Minibinder variants against a bacterial L,D-transpeptidase

Target, a bacterial L,D-transpeptidase: MAGGALCFAGEPLPKDQQIASALQAAPKELREGAGVLGWTAAGKVVELRKGSNELLCLADDPRDENFSVACYHKDLEPFMARGRELADQGHKGKERHEIRWKDVDEGRVKMVREPRMLYVMAGKGFDAEKGEVIESYLRWVVYVPYATSDSTGLPVASGNEPWLMYPGTAGAHIMISPPKAK

Starting minibinder: MKFEDFKNKEDARFYLNKQIMEFLDSGKGDGLMSDDNNESDAALEAFQLLSEFANTDDEKEQKELYNKIMKIVQ

This is the structural model for those sequences.
Amino acid sequence: MAGGALCFAGEPLPKDQQIASALQAAPKELREGAGVLGWTAAGKVVELRKGSNELLCLADDPRDENFSVACYHKDLEPFMARGRELADQGHKGKERHEIRWKDVDEGRVKMVREPRMLYVMAGKGFDAEKGEVIESYLRWVVYVPYATSDSTGLPVASGNEPWLMYPGTAGAHIMISPPKAK
Amino acid sequence: MKFEDFKNKEDARFYLNKQIMEFLDSGKGDGLMSDDNNESDAALEAFQLLSEFANTDDEKEQKELYNKIMKIVQ
Repeated sequence: MAGGALCFAGEPLPKDQQIASALQAAPKELREGAGVLGWTAAGKVVELRKGSNELLCLADDPRDENFSVACYHKDLEPFMARGRELADQGHKGKERHEIRWKDVDEGRVKMVREPRMLYVMAGKGFDAEKGEVIESYLRWVVYVPYATSDSTGLPVASGNEPWLMYPGTAGAHIMISPPKAK
Repeated sequence: MKFEDFKNKEDARFYLNKQIMEFLDSGKGDGLMSDDNNESDAALEAFQLLSEFANTDDEKEQKELYNKIMKIVQ
């Protein structure tokens, strides 16, 4: 019987593995105090662990084919949550960005102007036996809402230096792509 | 366009950057529930590969990275 019960696409990792994998995006010294959000089988975000420091980590969305986890300053959560909400409603790409940015511009979504960090770890999957993200790489992002090339001294196109994505918007952020380890 | 169509590395790099941004803007790079604060996983990989493209002077490596990025975004 080819029923939905035999289809495991989108099944989340066990709670402890969601926590362990999500924390790996953060610097080691900040992991112990970080809060953790994870996913239910129904695709809803739930709190898996309450934090004691400023970081909030989000486990991999099990419905995506690739694997990524992130830890970010908790002040970013209203912005991040709105992005997830818009995706649930079927908004994508530039349309989704512009809706969320307008929500910030008009005060419906809180977004502080002070820099706020986002740590991302992406890879090919999670090795539950070793507790490691497979072929992982890091990306560092600093949100600097409404920053411009002039206000920061950053280029606006990707290369081998930090660069400013979506300059002048509520979602302006500095992209930092460290060289791959090896 | 193919890697060999460009007069120099910088023209190819700008073209690749444009292709990744168009990929993101179109929504093709969004996963089922991608988080646009992190870009999609595919776009993140493409930007990482573009950083590697920018850091190598070896034309064979440049060509390989170019083709890999284009495979992701097309």

All structures here are modeled, and every effect on binding is a prediction rather than a measurement.

1. Once G27Y is in the binder, predicted affinity falls below that of the starting design, which remains the incumbent. G27 lies in a loop and only grazes target K92 and G93. The variant cannot be placed reliably on the target, so contacts do not explain the loss.

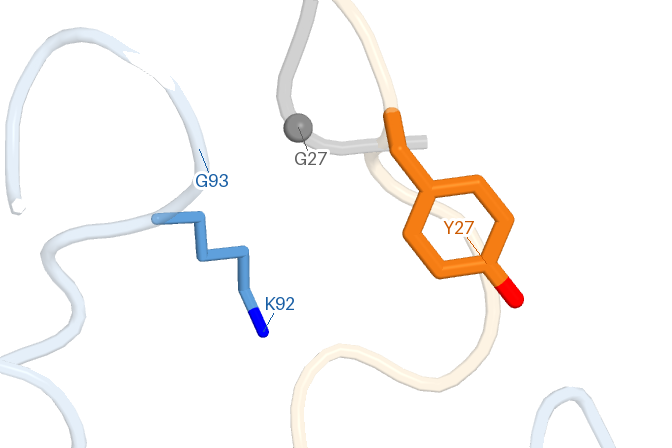
G27Y beside target K92 and G93, with the old side chain in gray, the new one in orange and target residues in blue. The close-ups each come from a single predicted structure, whose polar contacts are dashed; the text goes by what most predictions agree on, which may be fewer bonds.

2. Modeled affinity after L24G stands about level with the incumbent's. In helix 1, L24 only brushes target G93, K94, M165 and Y166, and glycine stays near the first two. The leucine appears to contribute little to the interface.

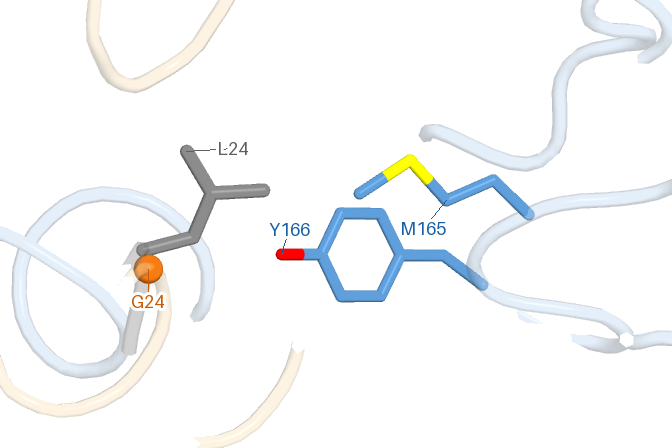
L24G with target M165 and Y166.

3. Computed for E39T: essentially unaltered binding. The loop glutamate rests against target M165 and M175 and hydrogen-bonds to H173, whereas threonine finds no lasting partner. Those contacts may be dispensable, or offset by new packing of binder L44 and L50 against target Y137 and S158.

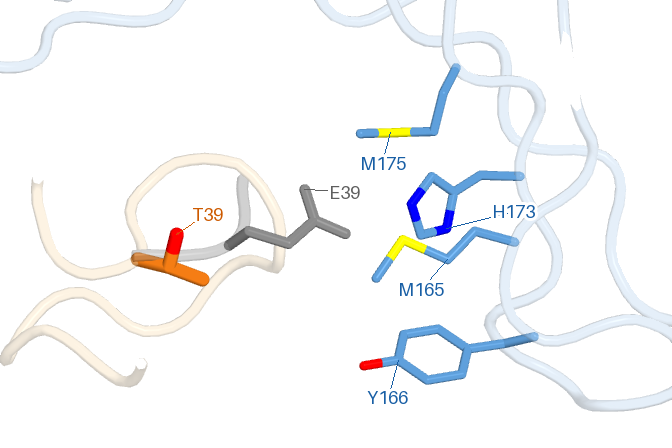
E39T with target M165, H173 and M175.

4. The variant with L44F and E45M, both in helix 2, is scored; predicted verdict, inconsequential. F44 extends packing from target R139 to A122 and Y137 but loses the backbone hydrogen bond to R139. M45 gives up a faint contact with target Y137. Gains and losses may cancel.

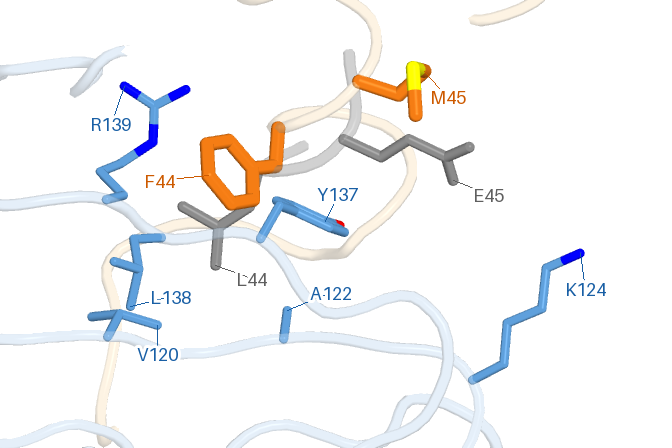
L44F and E45M with target A122, Y137 and R139.

5. With F14W and L44V in the sequence, affinity is expected to stay about the same. In helix 1, tryptophan turns a marginal contact with target A157 into packing against V156 and A157. V44 leaves target R139 for Y137. Neither replacement's effect is isolated.

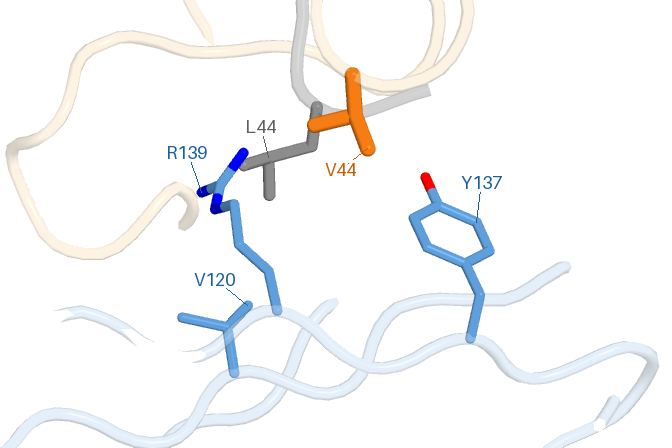
L44V with target V120, Y137 and R139.

6. Predicted affinity after N37L roughly matches the incumbent's. This loop position trades a backbone hydrogen bond to target Y143 for nonpolar contact with L118 and V120, apparently an even exchange in this pose.

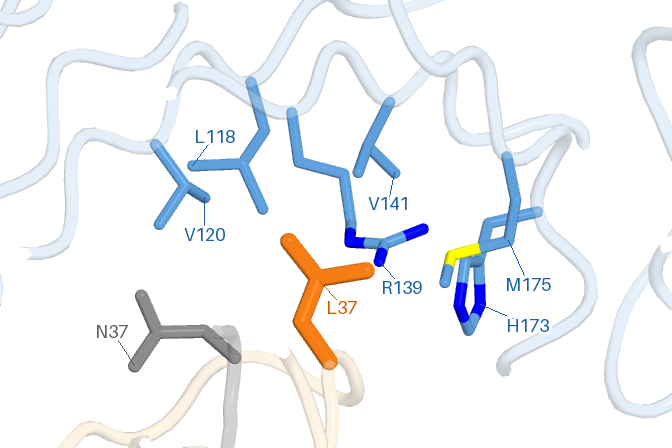
N37L near target L118 and V120, with the old binder superposed on the new pose.

7. Computed for L44M: no appreciable change in binding. Methionine lies against target Y137 and R139, without the backbone hydrogen bond to R139. Together with variants 4 and 5, this suggests that binder position 44 accepts hydrophobic side chains of several shapes.

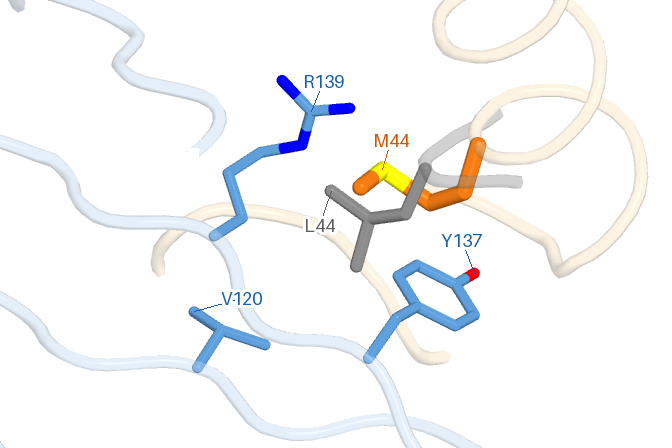
L44M with target V120, Y137 and R139.

8. The D30N variant is scored; the modeled effect is negligible. The loop aspartate forms a salt bridge with target R96 and a hydrogen bond to the G93 backbone, while neutral asparagine only skims K92 and G93. A new hydrogen bond between binder D25 and target Y166 may compensate.

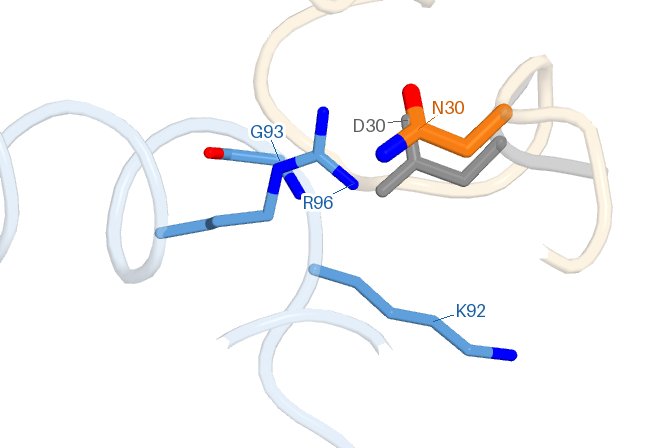
D30N with target K92, G93 and R96.

9. Once N17H is in the sequence, predicted affinity is much higher. In helix 1, histidine preserves asparagine's contact with target A157 and its hydrogen bond to the S158 backbone, and adds packing against S158 and W163. The likely advantage is a ring that offers a flat packing surface while still making the polar bond. This variant becomes the incumbent.

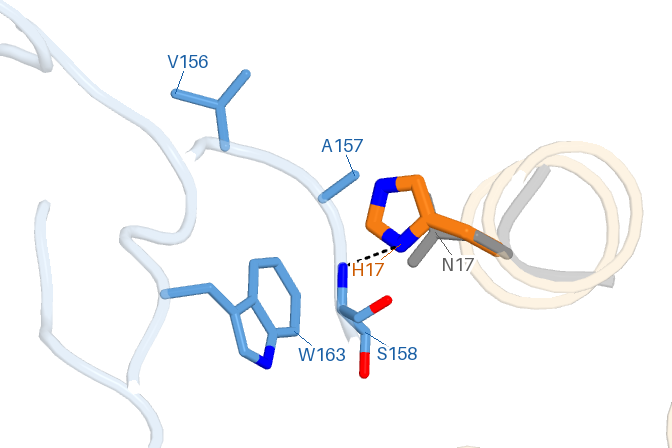
N17H with target A157, S158 and W163.

10. Modeled affinity after S51E stands below the incumbent's. The helix 2 serine sits loosely by target G159, N160 and S177, and glutamate forms a hydrogen bond to S177. Meanwhile binder N38 loses its hydrogen bond to target R100, and binder F47 leaves target M165. These losses may outweigh the new bond; the variant is set aside.

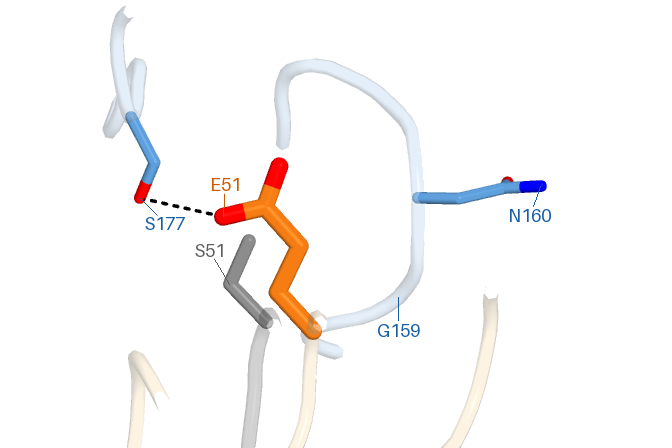
S51E with target G159, N160 and S177.

11. Computed for N55Q: binding much as before. In helix 2, either amide rests against target N160 and hydrogen-bonds to it, so the extra methylene seems to matter little. The incumbent stays.

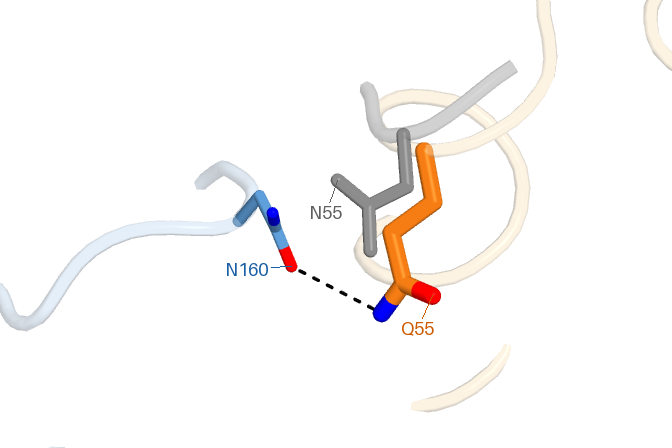
N55Q with target N160.

12. The variant with F14L and D41P is scored; predicted verdict, beneficial. L14 makes less contact with target A157 than phenylalanine does. In helix 2, P41 stays against target N66, drops a hydrogen bond to S68 and removes a negative charge near D64. Binder E39 now forms salt bridges with target R96 and R100. Reduced repulsion may help, although that charge pairing also disappears without benefit in variants 4, 6, 7 and 8. Neither replacement can be credited alone, and both enter the incumbent.

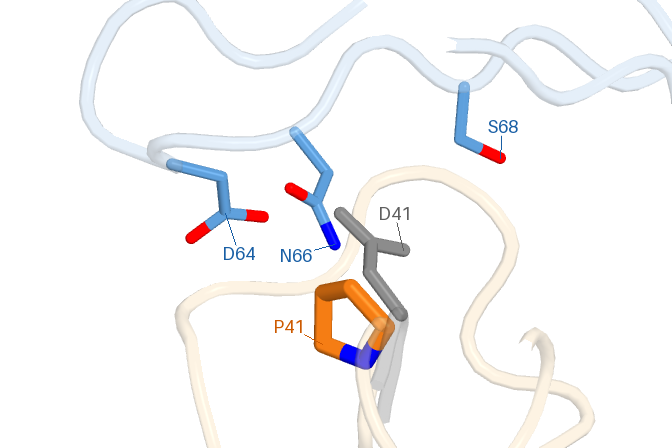
D41P with target D64, N66 and S68.

13. With D36P, E39I, S51E and N55Q in the sequence, affinity is predicted to rise, and the binder shifts on the target. In the loop, P36 exchanges a salt bridge with target R96 for packing against A70, Y72, M80 and L118, a largely nonpolar patch suited to proline's ring. I39 leaves target R96, H97 and R100 to lie against R139. E51 gains a hydrogen bond to target S177, and Q55 retains the one to N160. Earlier, S51E alone is unfavorable and N55Q neutral, so the loop replacements are the likelier source of the gain, though neither is isolated. All four enter the incumbent.

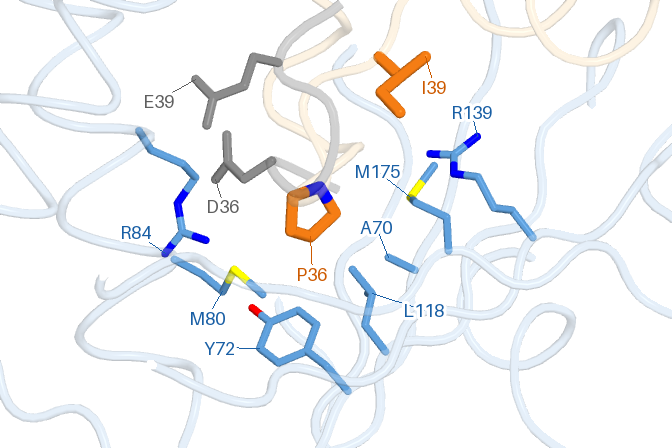
D36P and E39I with target A70, Y72, M80, L118 and R139.

14. Predicted affinity after S34W and L50Y stands far below the incumbent's. The loop serine nestles against target L58, D60 and D61 and hydrogen-bonds to the backbone of D61 and S68; tryptophan holds no stable contact. In helix 2, Y50 keeps leucine's packing against target S158 and adds hydrogen bonds to it. The pose moves, and binder L32 loses target N66, F67 and S68. Excess bulk at position 34 is a plausible cause, but Y50 may contribute.

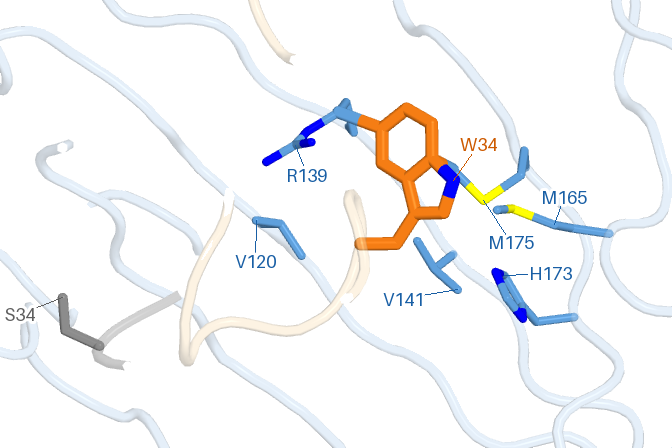
S34W with target R139, H173 and M175, the old binder superposed on the new pose.

15. Computed for S34G: weaker binding. Glycine loses serine's hydrogen bonds and retains only a glancing contact with target D61, while binder L32 again leaves target N66, F67 and S68. Small size alone seems insufficient: serine probably anchors this stretch of loop through both fit and hydrogen bonding.

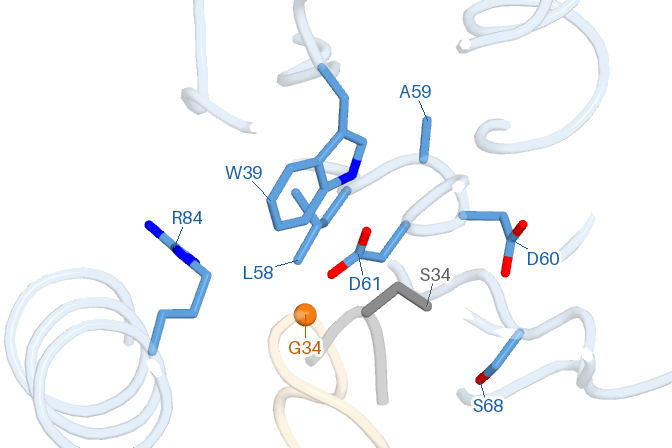
S34G with target L58, D60, D61 and S68.

16. The variant with H17I and S34R is scored; predicted verdict, strongly detrimental. I17 still meets target A157 and S158 but loses W163 and the hydrogen bond to the S158 backbone. R34 forms a salt bridge with target D61, yet forfeits serine's bonds to the target backbone and puts positive charge near R63. Either replacement could account for much of the drop.

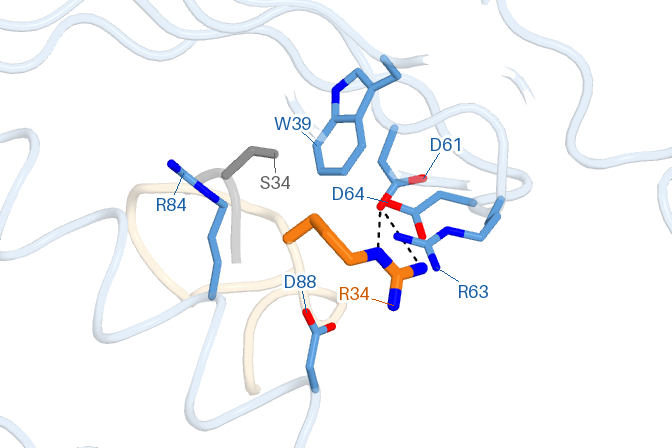
S34R with target W39, D61, R63 and R84, the old binder superposed on the new pose.

17. Once N37I is in the sequence, predicted affinity is much lower. In the incumbent, N37 hydrogen-bonds to target R139 and H173. Isoleucine's side chain cannot do so and settles against target L118, while binder L32 loses target N66 and F67. The contrast with the neutral N37L may arise because asparagine lacks these bonds in the earlier pose, though isoleucine's branching could also matter. The incumbent stays.

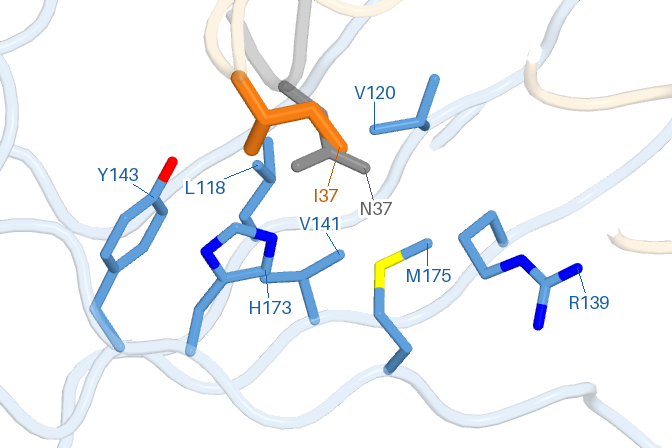
N37I with target L118, R139 and H173.

The best design overall is variant 13, carrying F14L, N17H, D36P, E39I, D41P, S51E and N55Q. Its predicted binding is far better than that of the start, and its interface is modeled with confidence.

Final minibinder: MKFEDFKNKEDARLYLHKQIMEFLDSGKGDGLMSDPNNISPAALEAFQLLEEFAQTDDEKEQKELYNKIMKIVQ

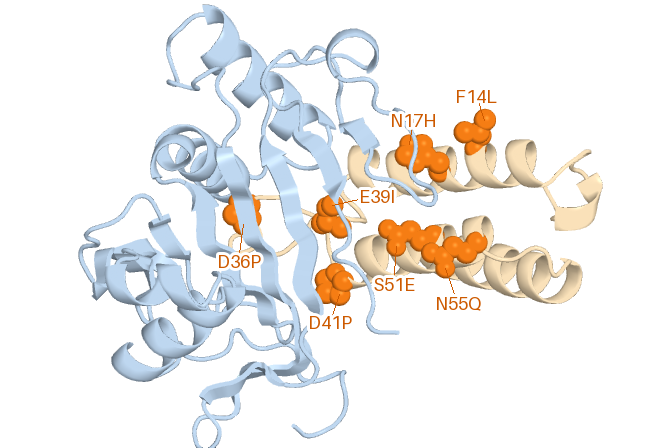
The final complex, with the target in pale blue, the binder in pale orange and side chains that differ from the start as orange spheres.

The predictions favor a binder with a closely fitted loop between two contacting helices. In helix 1, the clearest preference is histidine at 17, which reaches target W163 while bonding to the S158 backbone. In the loop, they favor small, polar serine at 34 beside target D61 and S68, and asparagine at 37 to bond with target R139 and H173. Nonpolar binder residues surround these: L32 against target N66 and F67, M33 against W39, and P36 against Y72, M80 and L118. Support for P36, I39 and uncharged P41 comes only from combined replacements, and L32 and M33 are not varied.

In helix 2, the models accept several hydrophobic side chains at 44 and either amide at 55. They argue against glycine at 34 and probably bulky residues there, isoleucine at 37 in the final pose, tyrosine at 27, and glutamate introduced alone at 51.